User: The target is an IS110 family transposase from Actinomycetes, possibly just one domain: MEIVYPRVAAIDVHKKQVTVAIRTPGERAGQRRQQVRKLPTYHRSLREMAAWLVEQGVTHVAMEATGIYWKPVFHALSETDAGPLRP

The starting binder is a nanobody, numbered sequentially: QVQLVESGGGLVQAGGSLRLSCAASGSFFSAYDMGWYRQAPGKQREVVATSDKDGRTNYADSVKGRFTISRDNDKNTVDLQMNNLKPEDTADYYCRAMRVLRPGLFSFYWGQGTQVTVSS

The two are predicted to dock like this:
Amino acid sequence: MEIVYPRVAAIDVHKKQVTVAIRTPGERAGQRRQQVRKLPTYHRSLREMAAWLVEQGVTHVAMEATGIYWKPVFHALSETDAGPLRP
Amino acid sequence: QVQLVESGGGLVQAGGSLRLSCAASGSFFSAYDMGWYRQAPGKQREVVATSDKDGRTNYADSVKGRFTISRDNDKNTVDLQMNNLKPEDTADYYCRAMRVLRPGLFSFYWGQGTQVTVSS
Repeated sequence: MEIVYPRVAAIDVHKKQVTVAIRTPGERAGQRRQQVRKLPTYHRSLREMAAWLVEQGVTHVAMEATGIYWKPVFHALSETDAGPLRP
Repeated sequence: QVQLVESGGGLVQAGGSLRLSCAASGSFFSAYDMGWYRQAPGKQREVVATSDKDGRTNYADSVKGRFTISRDNDKNTVDLQMNNLKPEDTADYYCRAMRVLRPGLFSFYWGQGTQVTVSS
């Protein structure tokens, strides 16, 4: 059974860049609002992205990445905090 | 779908203790990585302590030796025992549940927060 979540993010991870798309309910039934950001795969940027997902009430994240580049993104999301992560 | 409700916050004098509790509703609590986070005024939210689904715990350096996270998979709770509290621990405290549903797909749920104020 497929469940459609109202507040989701899709993250496309590359070596130097991350594209994050957030989809949330629109003003009318069945309508969706989408917001997209591109940001560098710097530790600070990933932390800001994680904070943004919290602000937007995102409950589900789908992530696509090549090779090992998912790891710093997953780490940032898993440890969502305001402090810097170490390089 | 999971709902989290924090309780136990309040006003306490420096050096005192407080126990926060997070009650989870919903299925599969034992599959979630649980954590306590905090946000002080004007600061970004930061991790305080985590208890993953395998029972491993981690603590922020600023709270090691003073705070203890514990979880009870039978009661669907995760608690934070805070000892030797300092004014710098003043913040809103939030419970979070996170789960990997499959490779590349994960979910996050946050509680509403409970305020802790530590007076000198």

Where do they meet?

Expert: The binder's CDR3 pairs backbone to backbone with the target's T59–M63 strand and reaches helix residues F74, L77 and S78. Framework residues touch the target's V54 and S78. All structures and binding effects here are predictions from modelled interfaces, not measurements.

User: Trial 1 is R96→H + G104→Y in CDR3. R96 hydrogen-bonds to the backbone of target S78, and G104 to that of M63. What happens?

Expert: Predicted affinity decreases. The complex cannot be modelled reliably, and either mutation could be responsible.

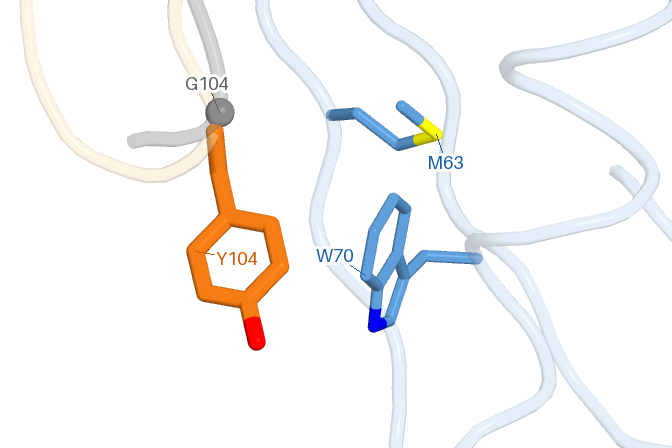
G104→Y near target M63 and W70, with the old side chain gray, the new one orange and target residues blue. Here and below, any dashes link polar atoms that lie close in one sampled model; the text goes by what most predictions agree on, which may be fewer bonds.

User: Trial 2 is F106→Y. This CDR3 ring lies against target V61, M63 and F74.

Expert: It is predicted to diminish binding. No dependable pose emerges to show why the added hydroxyl hurts in this design.

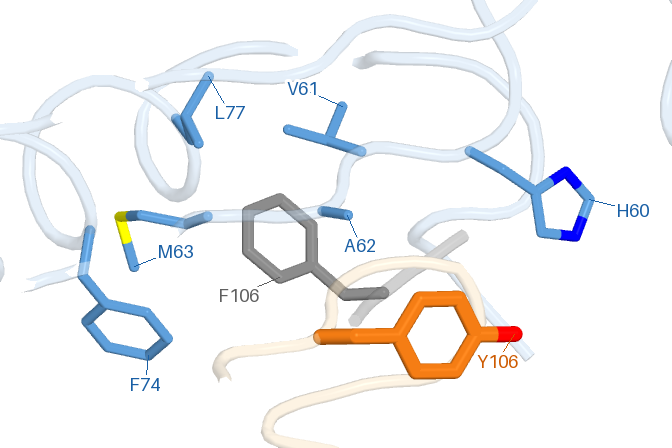
F106→Y beside target V61, M63, F74 and L77.

User: What about trial 3, L105→F? This CDR3 leucine touches target A62.

Expert: Predicted affinity increases, making this the running best. The ring keeps A62 and adds target M1, Y5, H60 and V61, probably covering more of the strand's surface.

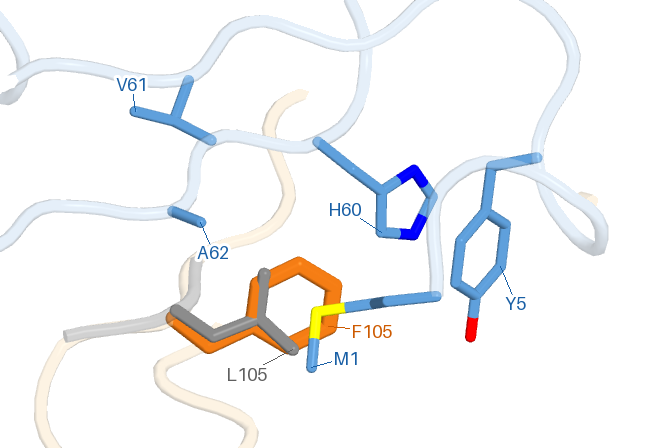
L105→F with target M1, Y5 and H60–A62.

User: Trial 4 is R96→L + L101→A. R96 bonds to target S78, while CDR3's L101 grazes H60.

Expert: Predicted affinity decreases sharply, with no trustworthy pose. Leucine's side chain cannot donate arginine's hydrogen bond, though L101→A may contribute too.

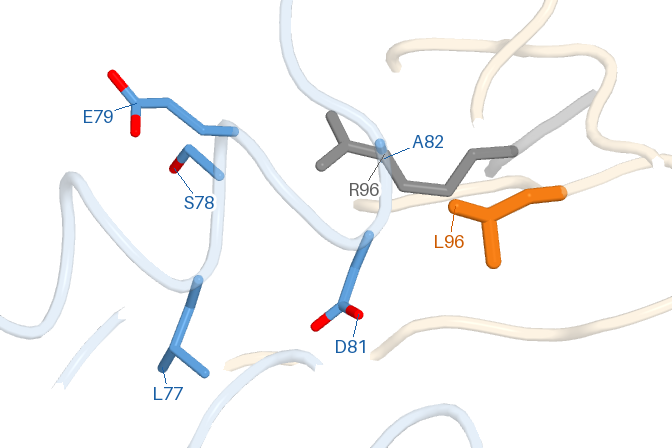
R96→L near target L77, S78 and E79.

User: Trial 5 combines D33→L in CDR1 + K53→R in CDR2. Neither old residue holds a steady contact.

Expert: The pair is predicted to boost binding and is carried forward. The binder shifts: L33 meets target T80, and CDR3's M98 and V100 reach S78 and F74. R53 makes no lasting contact. Added nonpolar contact may help, but neither mutation is isolated.

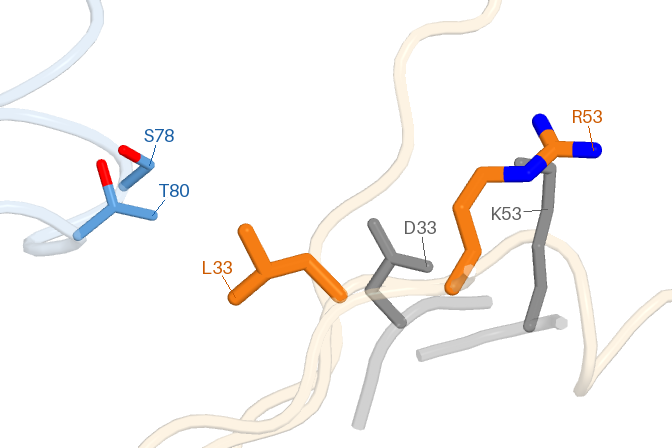
D33→L + K53→R, with target S78 and T80.

User: Trial 6 is F106→S. The ring now touches target V61, M63, F74 and L77.

Expert: A large decrease in affinity is predicted, and the pose is uncertain. Serine is probably too small and polar for this hydrophobic patch.

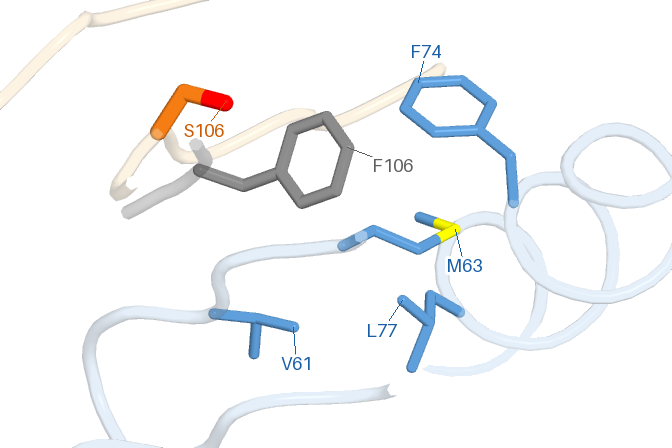
F106→S beside target V61, M63, F74 and L77.

User: And trial 7, T50→A in CDR2? The threonine only brushes target E79.

Expert: Predicted affinity increases, so A50 stays. It rests against E79, which gains a hydrogen bond from framework Y37. Binder R96 loses its bond to S78, and F108 its contact with L77. The smaller side chain may give E79 room to settle.

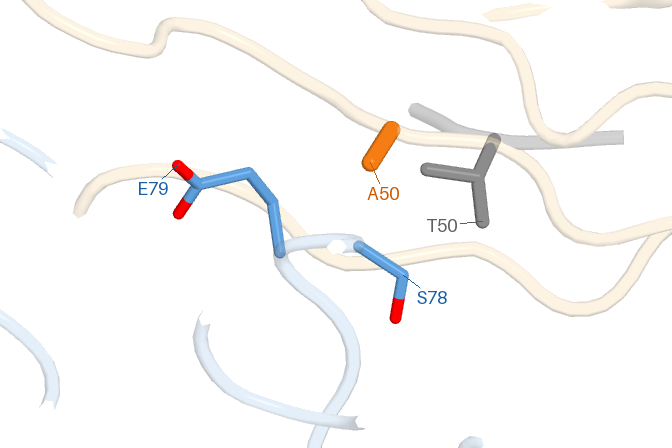
T50→A near target S78 and E79.

User: Trial 8 is F28→T + F106→Y. CDR1's F28 has no steady contact, and F106 occupies the hydrophobic patch.

Expert: Together they are predicted to boost binding, and both are kept. Y106 retains the ring's contacts and the backbone bond to target V61, while T28 stays off the interface. Since F106→Y alone fared worse in trial 2, the gain could reflect F28→T or the changed surroundings. The contacts don't settle it.

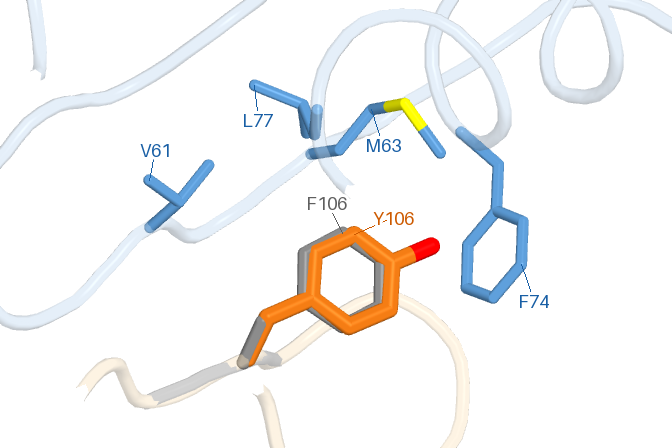
F106→Y with target V61, M63, F74 and L77.

User: Trial 9 is R96→Y. The arginine now hydrogen-bonds to target L77's backbone.

Expert: Predicted affinity decreases steeply, with no reliable pose. A rigid, neutral ring probably cannot replace arginine's flexible, charged reach toward the carbonyls at the helix end.

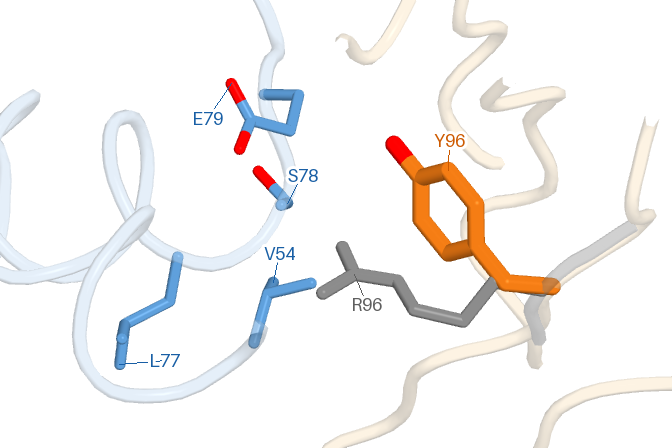
R96→Y laid onto the earlier design's pose, near target L77, S78 and E79.

User: Trial 10 is G104→A + Y106→F. G104 pairs with target M63's backbone, and Y106 fills the patch.

Expert: This is predicted to diminish binding greatly. A104 touches M63 and both backbone bonds survive, but F106 misses L77. The binder shifts, losing its Y37 bond to target E79, L33 contact with F74 and R45 contact with V54, despite new contacts elsewhere. Phenylalanine served earlier, so the added methyl at 104 is a suspect, though unproven.

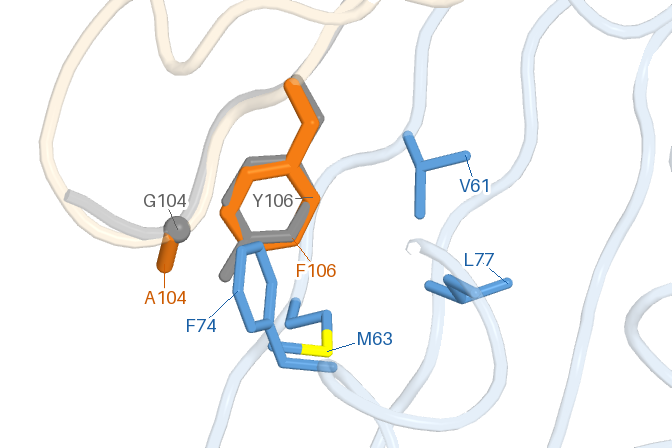
G104→A + Y106→F with target V61, M63, F74 and L77.

User: Trial 11 is S51→T in CDR2, where serine skims target T80.

Expert: Predicted affinity is essentially unchanged, and the running best keeps S51. Threonine is just as peripheral, so its methyl apparently adds little.

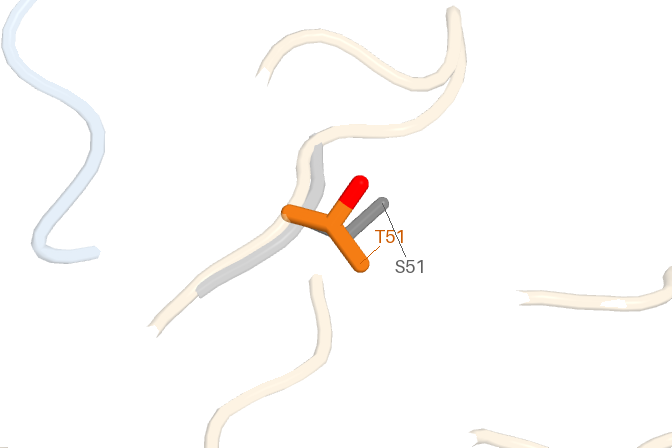
S51→T, with no target residue close enough to draw.

User: Trial 12 is R96→K + L101→I. R96 bonds to target L77, and L101 grazes H60.

Expert: Predicted affinity decreases markedly. Yet K96 bonds to the backbones of both L77 and S78, and I101 still grazes H60. Binder F108 loses target T59, while L33 and V100 gain P87. These contacts don't readily explain the drop, but keeping the charge does not rescue this pair.

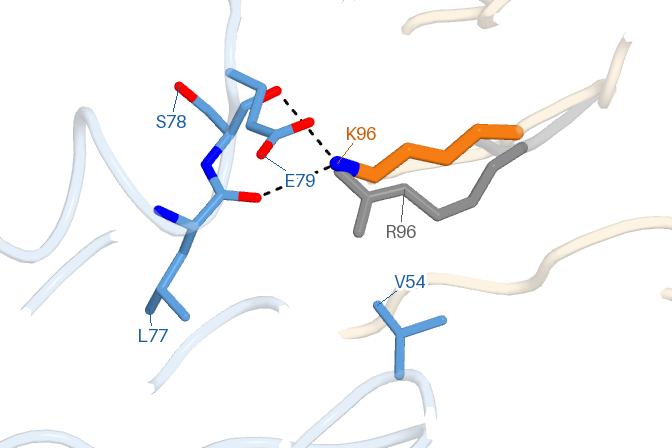
R96→K near target L77, S78 and E79.

User: Trial 13 is A50→K + L101→S. A50 sits against target E79, and L101 lightly touches H60.

Expert: The prediction is greatly diminished binding. K50 meets target T80 and L85 instead of pairing with E79, and S101 loses steady contact. The pose shifts, and binder Y37 and N58 both lose their bonds to E79. Lysine may be too bulky, though S101 could share the blame.

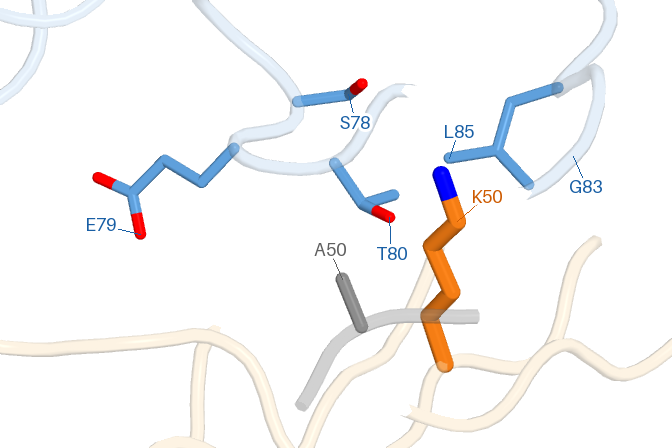
A50→K with target E79, T80 and L85.

User: Trial 14 is L33→N + Y106→V. L33 lies against target F74 and S78, and Y106 spans the patch.

Expert: Predicted affinity decreases substantially. N33 touches target L85 instead. V106 keeps the backbone bond, but its side chain reaches only F74. Both mutations plausibly strip away hydrophobic cover.

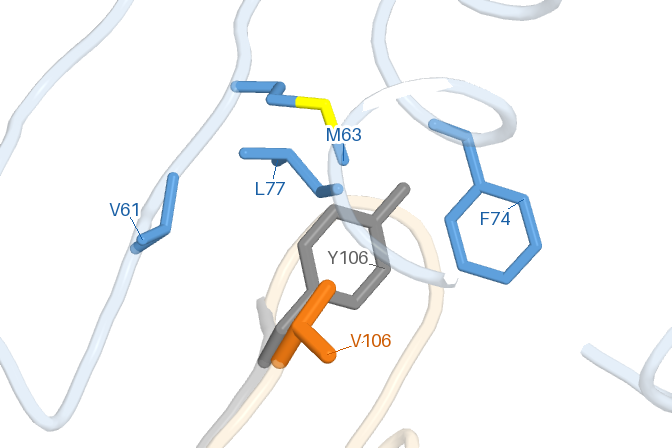
Y106→V beside target V61, M63, F74 and L77.

User: Trial 15 is S51→G + R96→T. S51 skims target T80, and R96 bonds to L77.

Expert: They are predicted to diminish binding severely, leaving no credible pose. Threonine is probably too short to reach the helix end, and glycine may loosen CDR2.

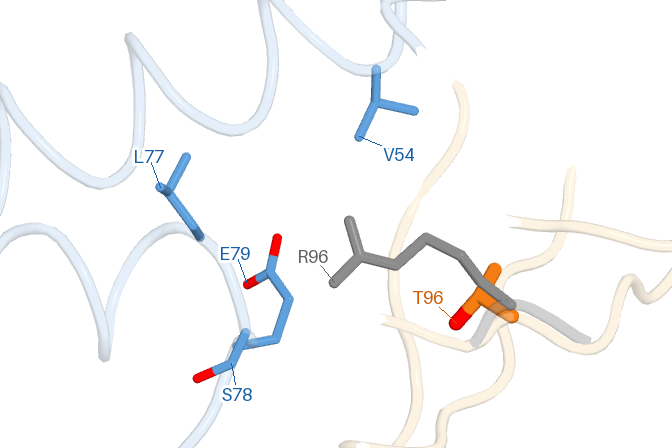
R96→T laid onto the earlier design's pose, near target L77, S78 and E79.

User: Trial 16 is R53→S + G104→D. R53 brushes target F74, and G104 pairs with M63.

Expert: Here predicted affinity decreases sharply. S53 has no steady contact, while D104 keeps the backbone bond. The binder shifts, its R96 bonding to target S78 as Y37 loses E79 and R45 loses V54. Trial 10 shared those losses, suggesting that a side chain at 104 disturbs the fit, though it is never changed alone.

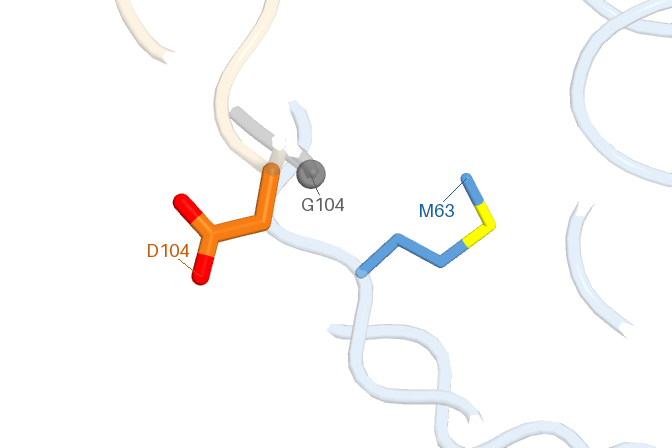
G104→D beside target M63.

User: Which design is best overall?

Expert: The one from trial 8, carrying F28→T + D33→L + T50→A + K53→R + L105→F + F106→Y. Its interface is confidently modelled, and its predicted affinity is far above the start's.

Its sequence is: QVQLVESGGGLVQAGGSLRLSCAASGSTFSAYLMGWYRQAPGKQREVVAASDRDGRTNYADSVKGRFTISRDNDKNTVDLQMNNLKPEDTADYYCRAMRVLRPGFYSFYWGQGTQVTVSS

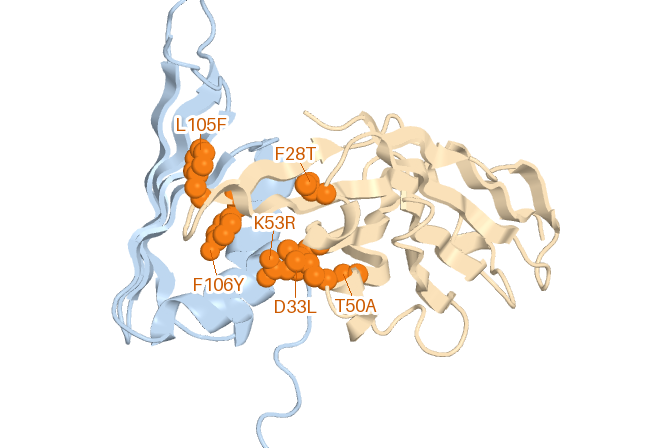
The final complex, with the target pale blue, the binder pale orange and side chains that differ from the start as orange spheres.

User: So what does this target want from a binder?

Expert: The predictions favor a CDR3 whose residues 104, 106 and 108 pair with the backbone of target M63, V61 and T59. They favor phenylalanine at 105 over target H60–A62, an aromatic ring at 106 in the V61, M63, F74 and L77 patch, and probably glycine at 104.

Along the target's helix, they favor arginine at 96 bonding to the backbone, with nonpolar L33, M98 and V100 covering F74. A small residue at 50 suits target E79, which bonds to binder Y37 and N58.

They disfavor shrinking 106 and replacing R96, and, on evidence from paired mutations only, a side chain at 104, a polar residue at 33 or a long one at 50.